Engineer: The target is a type II toxin-antitoxin system HigB family toxin from Duganella: MQLIATNLLDDFCMRHPNARIPIAHWRKVMAGAFFPDYVHLRRTFRHADYAAPFTIFNVGGNNYRIISRIEYSRDIAQIRWVLTHSEYDKWTRRFLKGEIKS

The starting minibinder is: QNPFVKLYRSNPKVRKLWEAAIEEVGLPAVDITKVLKKEYKKLLKKGITDPKKIAESLKKALIKYAKKNGLDTKALEKQ

Modelled complex:
Amino acid sequence: MQLIATNLLDDFCMRHPNARIPIAHWRKVMAGAFFPDYVHLRRTFRHADYAAPFTIFNVGGNNYRIISRIEYSRDIAQIRWVLTHSEYDKWTRRFLKGEIKS
Amino acid sequence: QNPFVKLYRSNPKVRKLWEAAIEEVGLPAVDITKVLKKEYKKLLKKGITDPKKIAESLKKALIKYAKKNGLDTKALEKQ
């Protein structure tokens, strides 16, 4: 898929050096693969979750989350957030309150 | 924009090849993508537009790749 806003990955890895290897792997697979829909994406990313309109990836085991908006018809993944586990807990509370913009 | 996306959406045989490659052969999505995009680029350079000829060439490319990796090709050959 074409990745948009990859600067968010680079910025996160500067703050979290232990994320560099698992995020580089996620980036390589996402950039190198075509996924026609979410069902096909989950065959590669078995622990991915969907919270409309976002796809949520587990990266580095349970340590990190990449939250993307994916346009399958355009083969585009827009990176929206890159989070630690604790940042993701806060994001989830805001999402459930309707405070996250699509 | 992406010519492979258009091919996949417009060609039922290409969709069936993809499904067999990932689900039955067990090829990684990255490998399937690389093989099919490379072959389709060659076909476009040759001016090949027949959907049946395109699907047959893509099938042969996947079978060759699966054999190289020691995988069972029967699911691809059925397509």

Analyst: All structures and binding outcomes here are computed predictions, not measurements.

Engineer: What do W18F and I22E in binder helix 2 do, together with T73S in a loop?

Analyst: They come out far ahead in the prediction and become the baseline. F18 keeps tryptophan's contact with target F34 and adds H40. E22 lies against target R43 as isoleucine does, but its negative charge adds a salt bridge, a plausible though unisolated source of the gain. Neither residue at binder position 73 holds a target contact.

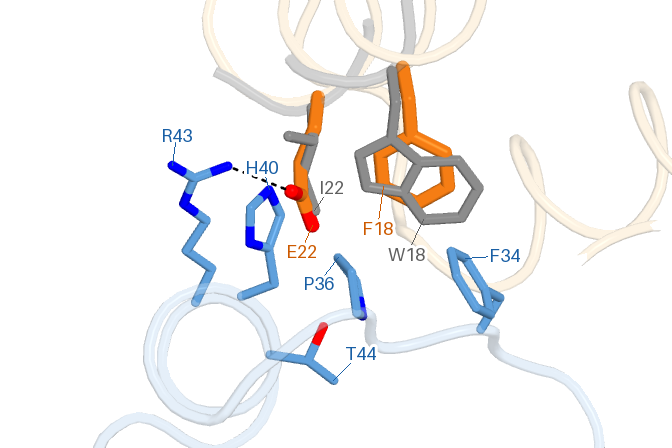
W18F and I22E near target F34, H40 and R43, with old side chains gray, new ones orange and target residues blue. Dashes in these pictures mark polar contacts in a single prediction; only those that persist from model to model count as bonds in the text.

Engineer: What about Y8N and R9A in helix 1, plus E19P in helix 2?

Analyst: That variant falls far behind, with no reliable placement on the target. It gives up Y8's ring against target F34 and P36, R9's light touch on S73, and E19's hydrogen bond to H40 and salt bridge to R43. Proline may also distort the helix.

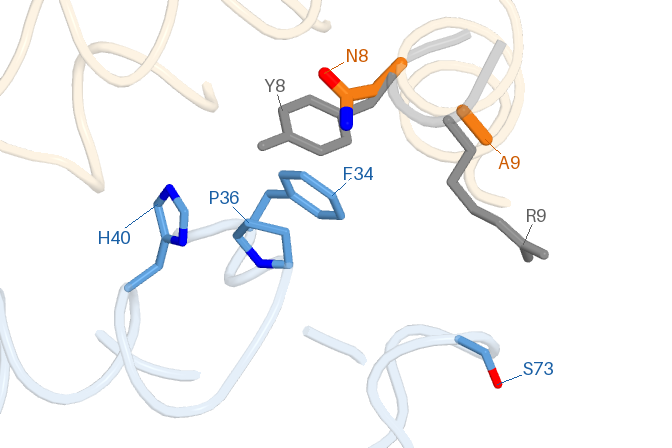
Y8N and R9A overlaid on the baseline pose, near target F34, P36 and S73.

Engineer: And E19A with E23L, both in helix 2?

Analyst: The prediction puts them far behind. A19 loses target H40 and R43, while L23 still touches R43 but cannot form glutamate's salt bridge. Removing acids beside this arginine looks costly, though the two changes may not matter equally.

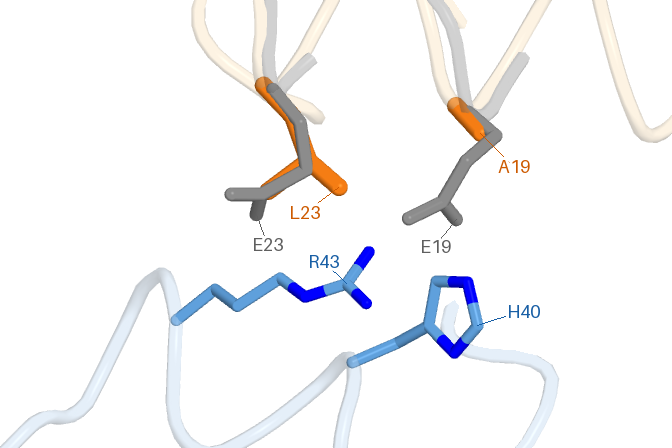
E23L and E19A beside target H40 and R43.

Engineer: How does E19Q fare with N2H, in the opening loop?

Analyst: Far behind. H2 loses asparagine's faint contact with target D75. Q19 only grazes R43, without the salt bridge or the hydrogen bond to H40. Glutamine is about glutamate's size, so the missing charge is the likely problem.

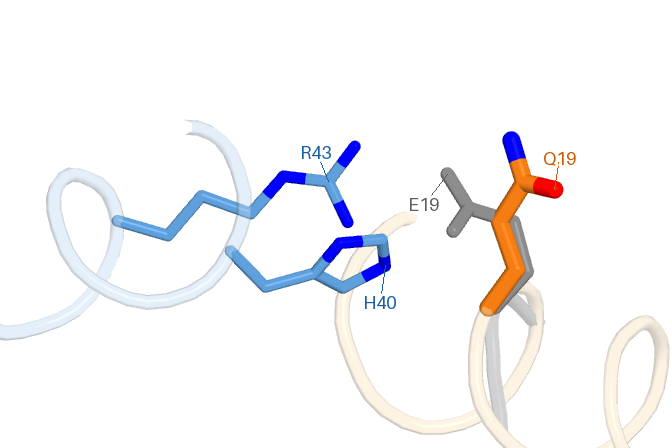
E19Q beside target H40 and R43.

Engineer: What happens with R9N and, in helix 3, K37R?

Analyst: The pair comes out behind. R37 turns lysine's marginal contact with target D75 into a salt bridge, while the shorter N9 loses S73. The new charge pairing apparently isn't enough.

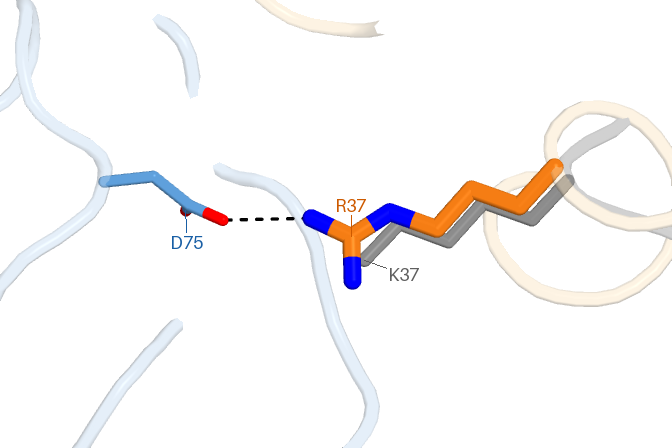
K37R beside target D75.

Engineer: Suppose we combine F4L in helix 1 with E19V and E22I?

Analyst: That lands far behind. L4 keeps the contact with target F34, but V19 merely brushes H40, and I22 touches R43 without pairing with its charge. Nonpolar side chains seem a poor substitute for these acids.

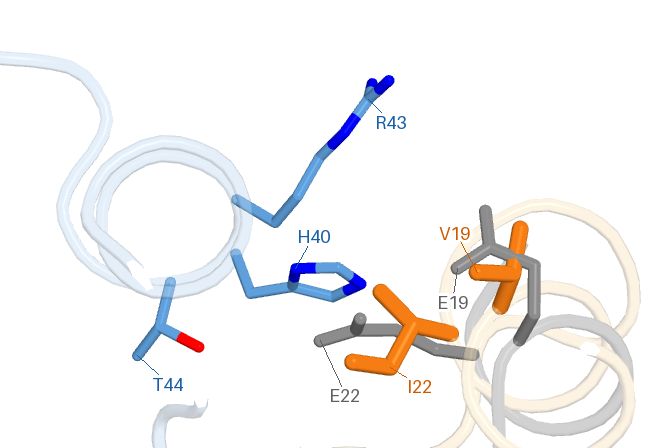
E22I and E19V near target H40, R43 and T44.

Engineer: What about F18W, with V30L in helix 3?

Analyst: This comes out ahead and becomes the baseline, keeping E22 and S73 in the binder. W18 holds target F34 but drops H40, and L30 holds G32 and A33 but drops V29. Those contacts don't explain the gain.

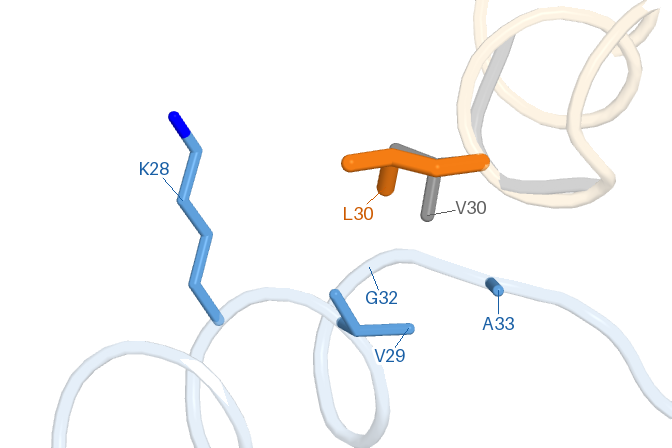
V30L near target K28, V29, G32 and A33.

Engineer: How do Y8H and E19R compare?

Analyst: They trail by a wide margin. H8 still rests against target F34 and P36, but R19 loses both H40 and R43. A positive charge is probably unwelcome beside that arginine.

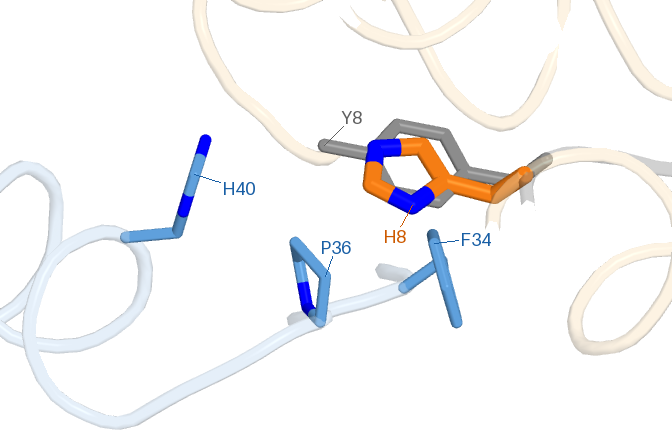
Y8H near target F34, P36 and H40.

Engineer: And N2R and F4K, with T33I in helix 3?

Analyst: These finish far behind, and the binding position is uncertain. In the baseline, N2 hydrogen-bonds to target D75, F4 meets F34, and T33 contacts A33 and F34, hydrogen-bonding to F34's backbone. Isoleucine lacks threonine's hydroxyl, and lysine may suit the aromatic patch poorly.

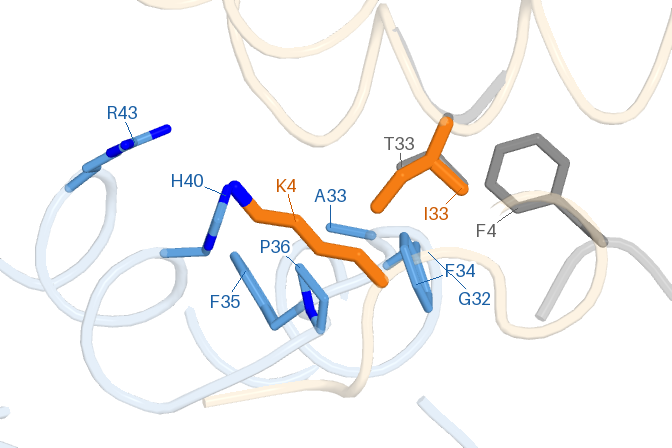
T33I and F4K overlaid on the baseline pose, near target A33 and F34.

Engineer: What do Y8N, R9G and L30V give?

Analyst: A variant far behind, with no dependable pose. The side chains meeting target F34 and P36, S73, and G32 and A33 all shrink. Losing Y8's ring is a suspect, and glycine may loosen helix 1.

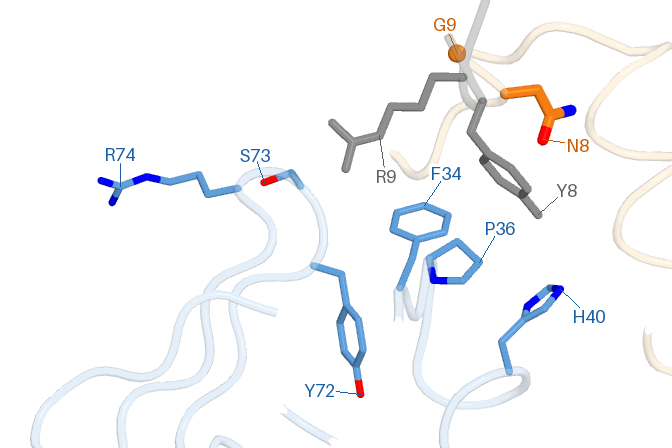
Y8N and R9G overlaid on the baseline pose, near target F34, P36 and S73.

Engineer: How about E19Q, E22D and L30M?

Analyst: The prediction leaves them well behind. D22 preserves the salt bridge to target R43 and adds a backbone hydrogen bond, while M30 trades A33 for K28. Q19 only skims H40, and binder E23 bonds to H40 while losing its R43 bridge. E19's charge again looks hard to replace.

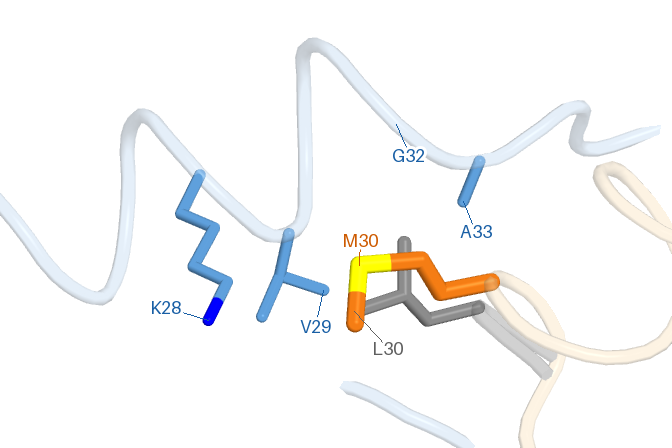
L30M near target K28, V29, G32 and A33.

Engineer: What if we make F4V, E22T and T33Y?

Analyst: The variant drops far behind and has no trustworthy placement. It removes F4's ring beside target F34, E22's charge beside R43, and the threonine that bonds to F34's backbone. Any of these could contribute.

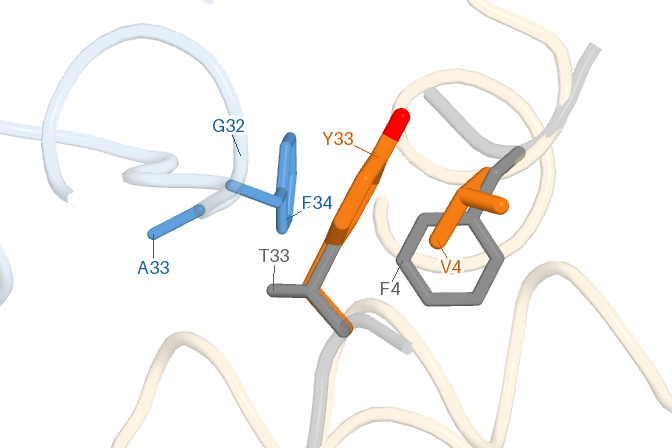
T33Y and F4V overlaid on the baseline pose, near target G32, A33 and F34.

Engineer: And Y8F with E22R?

Analyst: Far behind, with the pose in doubt. F8 keeps a ring like the one meeting target F34 and P36, losing only the hydroxyl. E22R reverses the charge facing R43, so repulsion is the likelier cause.

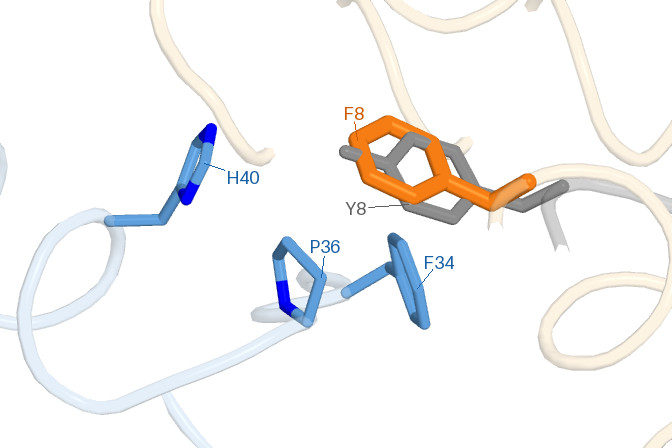
Y8F near target F34, P36 and H40.

Engineer: Where do R9N and T33Y end up?

Analyst: A long way behind. N9 loses target S73. Y33 touches G32, A33 and F34 but lacks threonine's backbone hydrogen bond, and binder L30 shifts from G32 and A33 to V29. The bulky ring may crowd this spot.

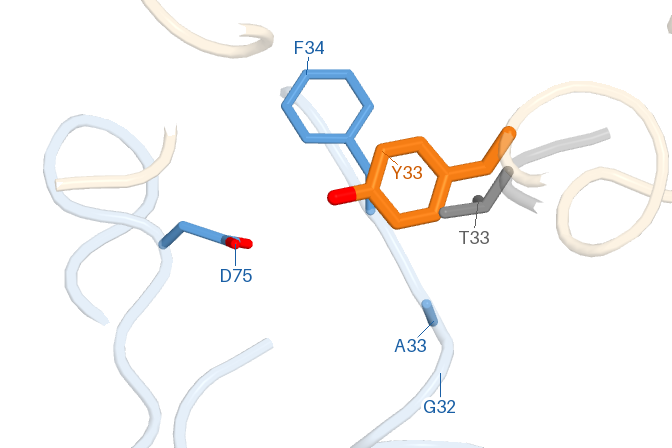
T33Y near target G32, A33, F34 and D75.

Engineer: What about R9N with L30N?

Analyst: They come out behind. N30 exchanges leucine's nonpolar contact for hydrogen bonds to the backbone of target V29 and G32, and rests against V29 and A33. N9 again loses S73. Each variant with R9N trails, suggesting that arginine's reach matters.

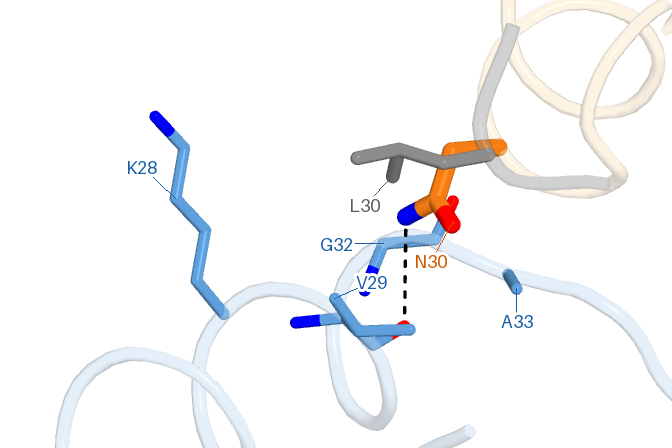
L30N near target K28, V29, G32 and A33.

Engineer: How do Y8E and W18Q fare?

Analyst: They fall far behind, without a convincing pose. Both replace rings that contact target F34 with polar side chains, probably leaving that hydrophobic patch poorly covered.

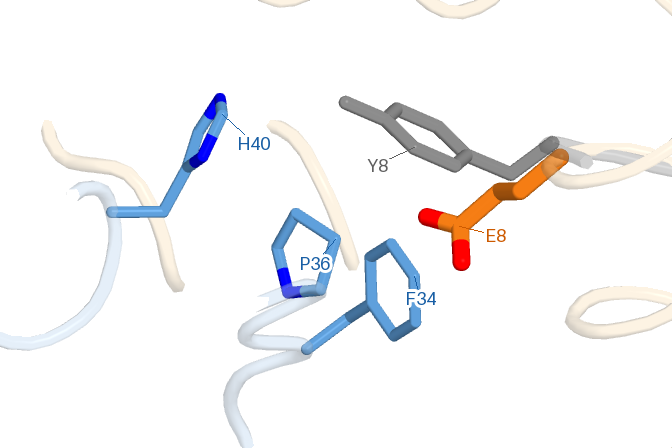
Y8E overlaid on the baseline pose, near target F34, P36 and H40.

Engineer: And E19Q with A29W in helix 3?

Analyst: Far behind in the prediction. Where alanine only grazes the target, W29 contacts F34, F35, P36 and H40 and hydrogen-bonds to F34's backbone. Yet Q19 loses H40 and R43, binder E23 loses R43, and L30 loses G32. The extra surface apparently cannot compensate.

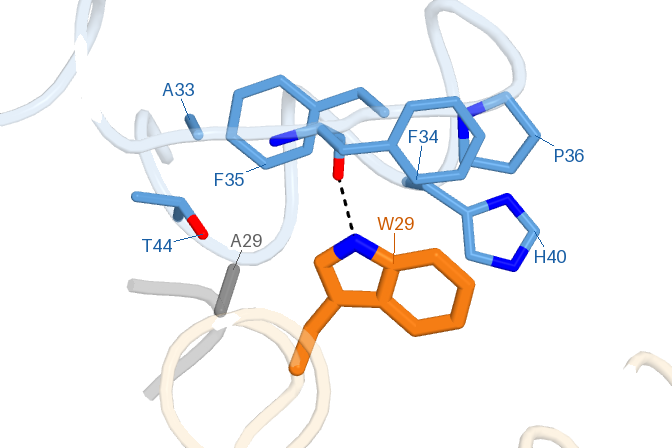
A29W near target F34, F35, P36 and H40.

Engineer: What does L30V do with A55G in helix 4?

Analyst: It comes out about level, so the baseline stays. V30 keeps target G32 and A33 and regains V29, and binder K37 gains a salt bridge to D75. Position 55 has no stable target contact either way. Valine and leucine both seem acceptable at 30.

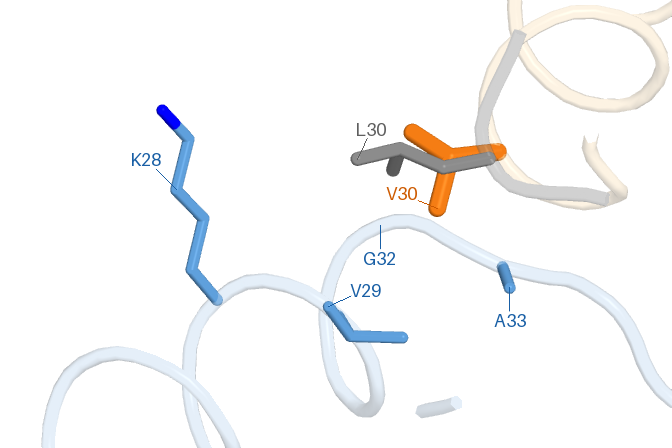
L30V near target K28, V29, G32 and A33.

Engineer: And N2Q, F4W and E23K?

Analyst: These are roughly even with the baseline, which stands. Q2 loses the hydrogen bond to target D75, W4 keeps a ring against F34, and K23 puts a positive charge near R43 in place of a salt bridge. Binder R9 gains a hydrogen bond to P36's backbone, while V5 loses F34. E23's charge thus seems dispensable, pointing to E19A as the costlier partner of E23L.

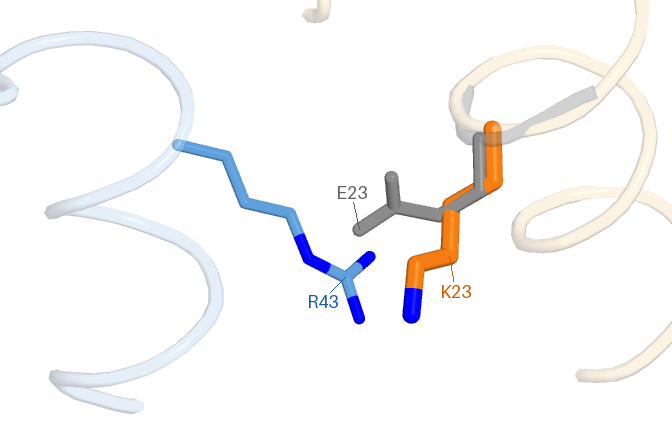
E23K beside target R43.

Engineer: Which design is best overall?

Analyst: The one carrying I22E, V30L and T73S, with W18 restored. It comes out far ahead of the start, with a confidently predicted interface: QNPFVKLYRSNPKVRKLWEAAEEEVGLPALDITKVLKKEYKKLLKKGITDPKKIAESLKKALIKYAKKNGLDSKALEKQ

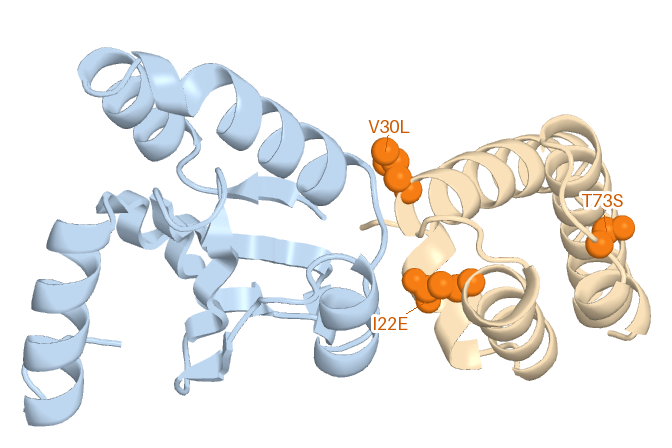
The final complex, with the target pale blue, the binder pale orange and side chains that differ from the start as orange spheres.

Engineer: What does this target want from a binder?

Analyst: The predictions favor acids facing target H40 and R43, and aromatic cover for F34 and P36, though no change is tested alone. Every variant replacing binder E19 falls far behind. E22 also appears valuable, while position 23 is more forgiving. Around F34, they favor phenylalanine or tryptophan at 4 and 18, tyrosine at 8, and a small threonine at 33 to bond with the target's backbone. Valine or leucine at 30 suits target G32 and A33, and arginine at 9 reaches S73.

They disfavor neutral or positive side chains at 19 and 22, polar replacements for the rings, and bulk at 33. Extra contacts elsewhere do not appear to make up for those losses.